# Designing an Antibody Against an FHA Domain-Containing Protein

Target, an FHA domain-containing protein from Actinomycetota: MRGNGGFEIFSDDEVTDAIEIDPEIPHRLDREIFETDTGLLVIESGPRSGSRYALDSELISIGREKDADIFLDDVTVSRRHAIIERNESMYTVSDVGSLNGTYLNAESVRSKELTDGDVLQIGRFKLVFFHGIAGN

Starting antibody Fv, with heavy (HC) and light (LC) chains each numbered sequentially: VH: QVQLVQSGAEVKKPGSSVKVSCKASGYTFIEYSISWVRQAPGQGLEYLGYIFPLSGNTNYNDKFKGRVTITADKSTSTAYMELSSLRSEDTAVYYCARIVNYGKKKFPDVWGQGTMVTVSS VL: DVVMTQSPLSLPVTLGQPASISCRSSQSVLRPFSGADLYWFQQRPGQSPRRLIYKASNRDSGVPDRFSGSGSGTDFTLKISRVEAEDVGVYYCMQTRHEPYTFGQGTKLEIK

This is the structural model for those sequences.
């Protein structure tokens, strides 16, 4: 059975719509994500492989700009690269004019629904999208 | 500079429709949601809905479901709000507002000047 | 719908004195991981609303440090440590945790 939502946030004064999560505390995080039907992005390959981001808002930015919710500091990532939108229980990724494009399961996309297990590529980063089943 | 400029005031009869425009400039239109909020004379603020222009996704306040339609034209950087079956209670100033979708601040940051819609017989 | 209840609705304050505005939500506006989706706006007479506080406690750019926000879950407070003449207007709380987004009724701050 999964833990509860008592996981520590990186900063008590941080305001962001995606929270980087300590990978060493999996079962409490899993329960909170599961119970709230929160999407999760995990960096599969590249710098910071294994980093996990809870997609805890209706709008989550991805880019090399320091203010991005998911900050990917690499020259292959545009400053303003992509936005993930949550509407009800559905997540959609949209490319916002990136130089190198945004790819979902190796296909270039402008805007497309994310489905559990999808592989999102932004620059040289591959991120796997997980969307758990709302509380059982 | 970031700016939202709305269409001019309108006087409408009950039962008709109104379409208010909101032209955005000074930023990349598709990167931000546009929301619509109204304020009846002497009253508080009331949320109508929003659109994310790139995806076309919308969200509406159920109170107005079936009467409000929010659209966006990416080629002109303009959002529209259409309210149908107008009643006198719809008399209000209608605002568009940009929601910051990038960075750590996620709330309406730039508001249009407002459009007065008067519904009277 | 989440009902946002502000008190007081009218707040006369002497210049230089503190002011405090309460906002209570009918449901928690707390996100699982990223804090409360509670925002404060100021509307000066004849103007569009101006953003003040985001995520319950964070001042927006250009907002004086005499403004502060606090609270969590369902119970939130906006404080002005020393009221100035330019602070006259109506203050609204807003939640964006649950659709539809909703505002409080507003609190009219006046200098007495």
């Amino acid at each position: 059975m999964r833990g509860n939502g008592g996981f520590e946030i990186f900063s008590d004064d941080e305001v962001t719509d995606a929270i980087e999560i300590d990978p060493e505390i999996p079962h409490r995080l899993d329960r909170e994500i599961f119970e709230t039907d929160t999407g999760l992005l995990v960096i599969e390959s590249g710098p910071r492989s294994g980093s996990r981001y809870a997609l805890d808002s209706e709008l989550i930015s991805i880019g090399r700009e320091k203010d991005a919710d998911i900050f990917l500091d690499d020259v292959t990532v545009s400053r303003r690269h992509a936005i993930i939108e949550r509407n009800e229980s559905m997540y959609t990724v949209s490319d916002v004019g990136s130089l190198n494009g945004t790819y979902l399961n190796a296909e270039s996309v402008r805007s497309k629904e994310l489905t559990d297990g999808d592989v999102l590529q932004i620059g040289r980063f591959k991120l796997v999208f997980f969307h758990g089943i709302a509380g059982n | 500079q970031v700016q939202l400029v709305q269409s001019g005031a309108e006087v409408k009869k009950p039962g008709s429709s109104v379409k208010v425009s909101c032209k955005a400039s000074g930023y990349t239109f598709i990167e931000y949601s546009i929301s619509w909020v109204r304020q009846a004379p002497g009253q508080g603020l009331e949320y109508l809905g929003y659109i994310f222009p790139l995806s076309g996704n919308t969200n509406y306040n159920d109170k107005f479901k079936g009467r409000v339609t929010i659209t966006a034209d990416k080629s002109t950087s303009t959002a529209y709000m259409e309210l149908s079956s107008l009643r006198s209670e719809d008399t209000a100033v209608y605002y568009c507002a940009r929601i910051v979708n990038y960075g750590k601040k996620k709330f309406p940051d730039v508001w249009g000047q407002g459009t007065m819609v008067t519904v009277s017989s | 719908d989440v009902v946002m209840t502000q008190s007081p609705l009218s707040l006369p304050v002497t210049l230089g004195q503190p002011a405090s505005i309460s906002c209570r939500s009918s449901q928690s506006v707390l996100r699982p991981f990223s804090g409360a989706d509670l925002y404060w706006f100021q509307q000066r007479p004849g103007q569009s609303p101006r953003r003040l506080i985001y995520k319950a406690s964070n001042r927006d750019s250009g907002v004086p440090d005499r403004f502060s926000g606090s609270g969590s879950g369902t119970d939130f407070t906006l404080k002005i440590s020393r009221v100035e003449a330019e602070d006259v207007g109506v203050y609204y709380c807003m939640q964006t945790r649950h659709e539809p987004y909703t505002f409080g009724q507003g609190t009219k701050l006046e200098i007495k």

All structures and binding effects here are model predictions, so experiments might show something different.

## The light chain

Q: Relative to the starting design, would L to D at LC position 30 be expected to raise or lower binding?

A: Neither; it would likely leave binding about the same. In CDR-L1, neither the hydrophobic leucine nor the acidic aspartate stays in contact with the target, which may be why such different chemistry matters so little. The starting design remains the running best.

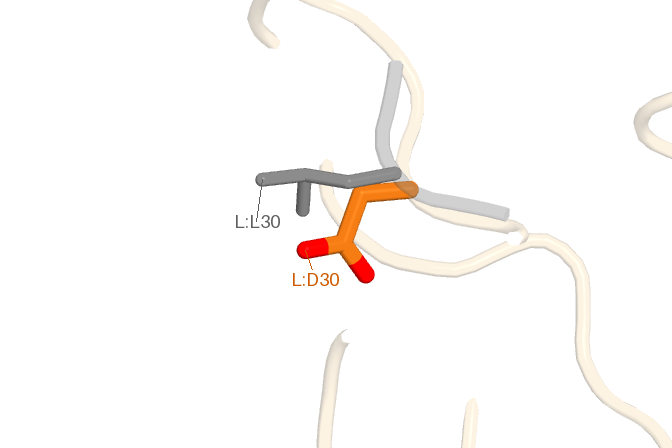
L to D at LC position 30, with the old side chain gray and the new one orange; target residues, blue in other close-ups, are too distant to appear. These views use one predicted model apiece and draw its polar contacts as dashes; the text goes by what most predictions agree on, which may be fewer bonds.

Q: Can you tell me what F to M at LC position 33 does to predicted affinity?

A: It lowers it. LC F33 nestles among target I19, L29, E32, I33, A54 and D56, and its backbone hydrogen-bonds to that aspartate. The methionine variant cannot be placed reliably, so its contacts are unknown. A flexible chain plausibly fills this largely hydrophobic patch less well than a broad, rigid ring. Phenylalanine stays.

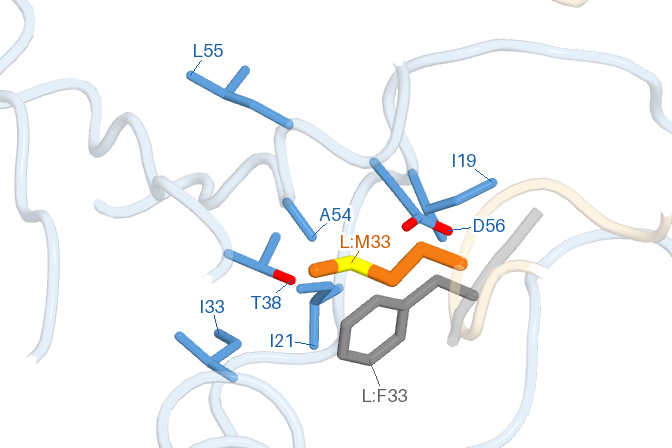
F to M at LC position 33, laid onto the earlier pose, with target I19, I33, A54 and D56.

Q: Is the antibody predicted to bind better with Y to F at LC position 54?

A: No, about the same. This framework tyrosine only grazes target V15, and phenylalanine makes no lasting contact. The hydroxyl seems to contribute little in this pose, and the replacement is not kept.

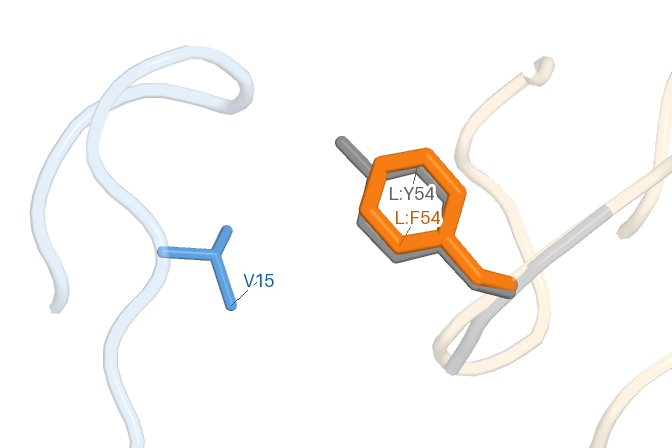
Y to F at LC position 54, beside target V15.

Q: Relative to the running best, would E to Y at LC position 99 be expected to raise or lower binding?

A: Raise it, most likely, and this variant becomes the running best. Neither residue at this CDR-L3 position steadily touches the target, so direct contacts do not explain the gain. Elsewhere, HC K106 meets target L59, while LC P32 leaves target E32. Removing a negative charge may help against such an acidic surface, but that is an inference.

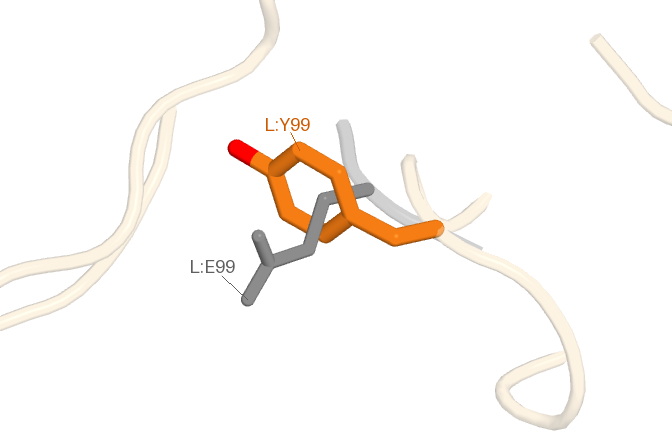
E to Y at LC position 99, with no target residue near enough to draw.

## The heavy-chain loops

Q: What does S to Y at HC position 55 do to predicted affinity?

A: It lowers it sharply. In CDR-H2, the small hydroxyl side chain of HC S55 hydrogen-bonds to target E85. Tyrosine also has a hydroxyl, but carries it at the far end of a bulky ring. No dependable pose emerges for the variant, so crowding is only a possible cause. Serine stays.

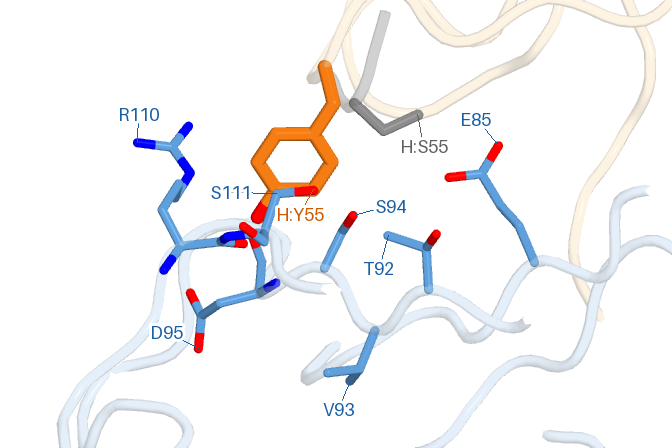
S to Y at HC position 55, laid onto the earlier pose, with target E85, T92, S94 and S111.

Q: Does the model have the antibody binding better with L to Y at HC position 54?

A: No, far worse. HC L54 rests against target S94 and V96, whereas with tyrosine the arrangement of the complex becomes uncertain. This spot may suit a compact aliphatic group better than a longer ring with a polar tip. The running best keeps leucine.

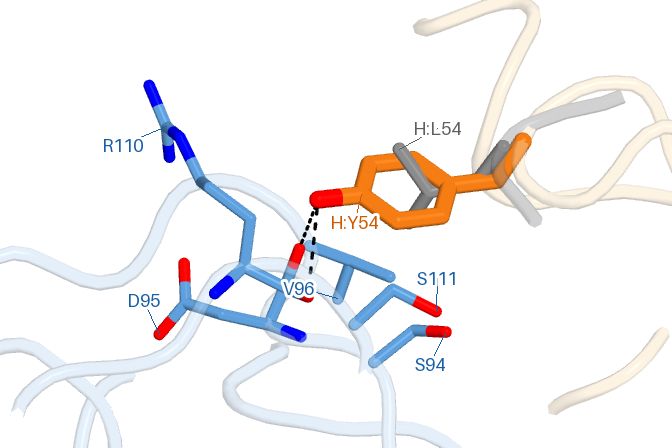
L to Y at HC position 54, with target S94, V96 and R110.

Q: Should we expect S to Q at HC position 33 to raise or lower binding?

A: Raise it, most likely. Serine in this CDR-H1 position scarcely reaches target L59, while glutamine lies against it, suggesting that the extra length bridges a gap. HC Y102 also regains a hydrogen bond to the backbone of target R79. The replacement is carried forward alongside LC Y99.

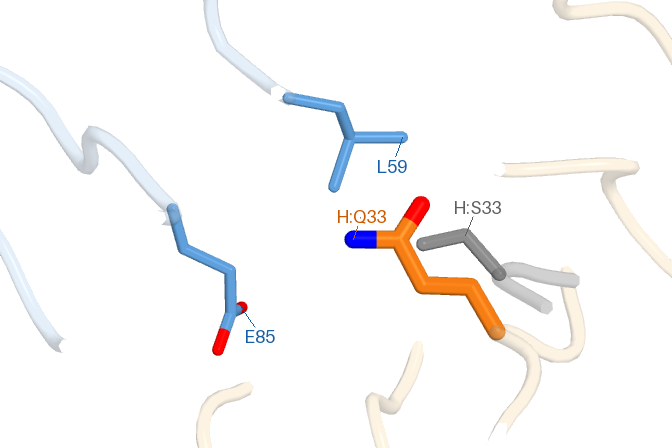
S to Q at HC position 33, with target L59 and E85.

Q: Can you tell me what F to L at HC position 107 does to computed affinity?

A: It raises it greatly, giving a new running best. Neither side chain at this CDR-H3 position holds a target contact, yet the pose shifts. HC Y50 settles against target N87, and HC F52 against target E58 and L59. In exchange, HC Q33 leaves target L59, HC L54 leaves target R110, and HC Y102 leaves target S61. The effect appears indirect: a smaller residue may let the loops sit differently and bring the CDR-H2 rings closer to the target.

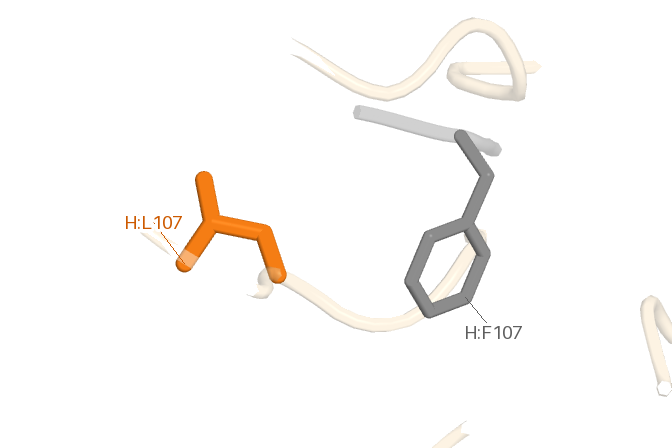
F to L at HC position 107, with the old binder laid onto the new pose and no target residue in range.

## Across the binding face

Q: Is binding predicted to be better with P to S at LC position 32?

A: No, about the same. Proline leans on target T36, while serine touches and hydrogen-bonds to target E35, which also gains a salt bridge with LC R97. The new polar contacts may merely offset the lost packing and the cost of displacing water. Proline stays.

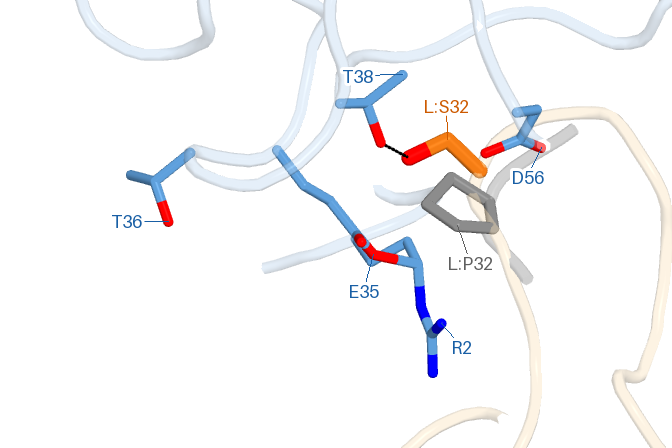
P to S at LC position 32, with target E35, T36 and D56.

Q: Against the running best, would F to N at HC position 52 be expected to raise or lower binding?

A: Lower it, most likely by a wide margin. The ring of HC F52 spans target E58, L59 and E85. Asparagine keeps only the contact with target E85, adding a hydrogen bond there. The pose moves, and although CDR-H3 gains contacts, HC Y50 loses target N87 and HC L54 loses target I83. A small amide apparently cannot stand in for a broad nonpolar surface, so phenylalanine is retained.

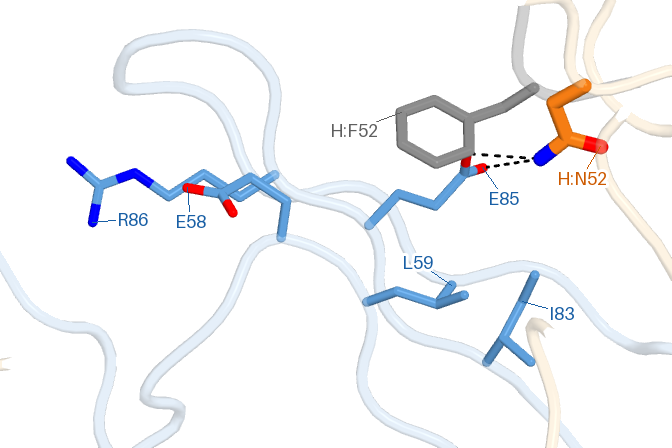
F to N at HC position 52, with target E58, L59, I83 and E85.

Q: What does Y to R at HC position 102 do to modelled affinity?

A: It leaves it essentially unchanged. Both side chains reach from CDR-H3 to target L59, arginine presumably using its hydrocarbon stem. Its positive charge comes close to target R80, a possible penalty that new contacts, such as HC V100 with target E58, may balance. Tyrosine stays.

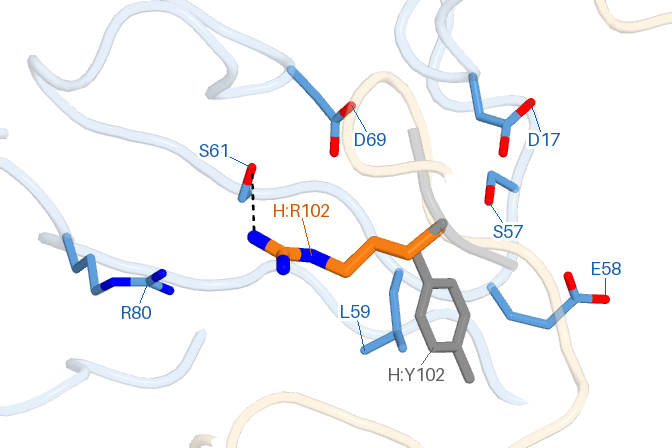
Y to R at HC position 102, with target E58, L59 and R80.

Q: Is the antibody expected to bind better with T to W at HC position 28?

A: No, about the same. Threonine in CDR-H1 just brushes target R80, and tryptophan lies against it. Aromatic rings often pair well with arginine, but this added contact brings no clear benefit, and the running best stands.

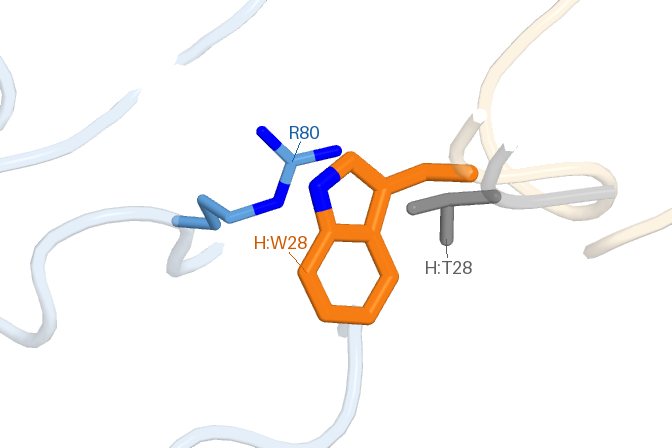
T to W at HC position 28, beside target R80.

## CDR-H2 and CDR-L1

Q: Would S to Q at HC position 55 be expected to raise or lower binding?

A: Lower it, most likely, and severely. Glutamine touches target E85 but gives up serine's hydrogen bond to it, bonding instead to target S94 and S111. Meanwhile, HC Y50 loses target N87 and HC F52 loses target E85. Together with the tyrosine variant, this suggests that a larger residue here disturbs how the loop sits, even when it finds partners of its own. Serine is retained.

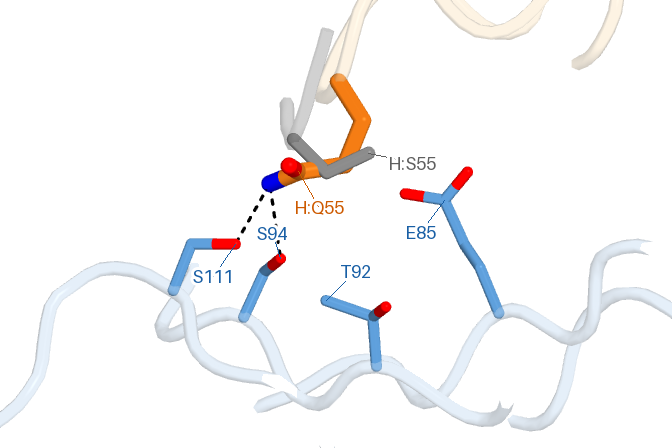
S to Q at HC position 55, with target E85, T92, S94 and S111.

Q: Can you tell me what Y to T at HC position 50 does to predicted affinity?

A: It lowers it. HC Y50 both presses against and hydrogen-bonds to target N87. Threonine, probably too short despite its hydroxyl, makes no persistent contact. The pose shifts, restoring the contact of HC Q33 with target L59 but separating HC F52 from target E58 and L59, and HC L54 from target I83. The variant is set aside.

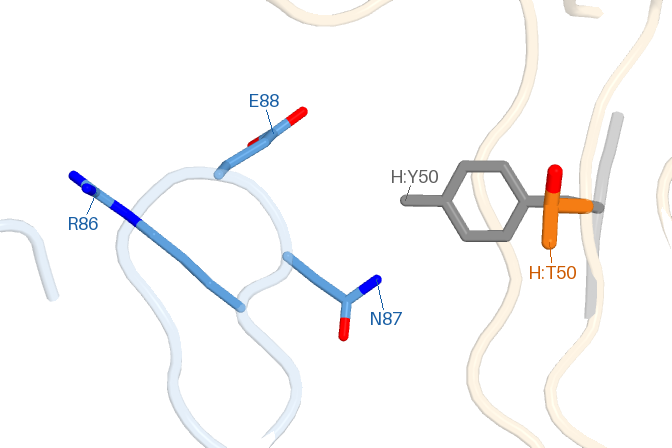
Y to T at HC position 50, with target R86, N87 and E88.

Q: Does predicted binding improve with S to N at LC position 34?

A: No, it stays about the same. Both residues sit against target D56 and share the hydrogen bonds to it that involve backbone atoms. Asparagine loses serine's bond between side chains, while LC R31 gains a salt bridge to target D56, perhaps in compensation. The running best is unchanged.

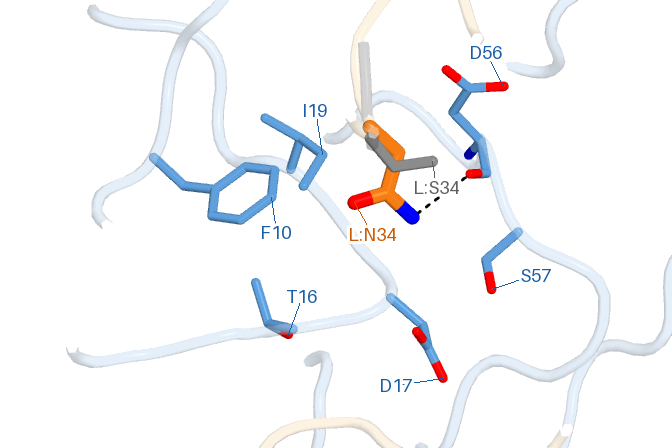
S to N at LC position 34, with target D17, I19, D56 and S57.

## The whole interface

The best design overall combines E to Y at LC position 99, S to Q at HC position 33 and F to L at HC position 107. It is predicted to bind far better than the starting design, and its interface is modelled with confidence.

Its sequence: VH: QVQLVQSGAEVKKPGSSVKVSCKASGYTFIEYQISWVRQAPGQGLEYLGYIFPLSGNTNYNDKFKGRVTITADKSTSTAYMELSSLRSEDTAVYYCARIVNYGKKKLPDVWGQGTMVTVSS VL: DVVMTQSPLSLPVTLGQPASISCRSSQSVLRPFSGADLYWFQQRPGQSPRRLIYKASNRDSGVPDRFSGSGSGTDFTLKISRVEAEDVGVYYCMQTRHYPYTFGQGTKLEIK

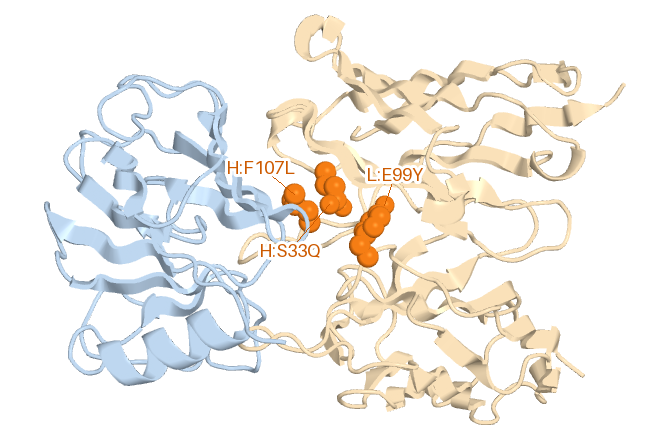
The final complex, with the target pale blue, the binder pale orange and the side chains that differ from the start as orange spheres.

The predictions favor a closely fitted CDR-H2: tyrosine at HC position 50 to reach target N87, an aromatic ring at HC position 52 across target E58, L59 and E85, a compact hydrophobic residue at HC position 54 against target I83, S94 and V96, and a small hydrogen-bond donor at HC position 55 for target E85. In CDR-L1, they favor phenylalanine at LC position 33 against target I33 and A54, with backbone hydrogen bonds to target D56. Salt bridges join HC E31 to target R80, HC K105 to target E65 and LC R31 to target E58, though no variant tests them directly.

The predictions also favor leucine at HC position 107, apparently through the pose, and tyrosine at LC position 99, which ends up against target E88. Glutamine at HC position 33 helps when introduced, although its contact does not survive the shift in pose.

They argue against enlarging HC positions 54 and 55, or giving up the rings at HC positions 50 and 52 and LC position 33. A new hydrogen bond is a poor trade in these models when it costs CDR-H2 its existing fit.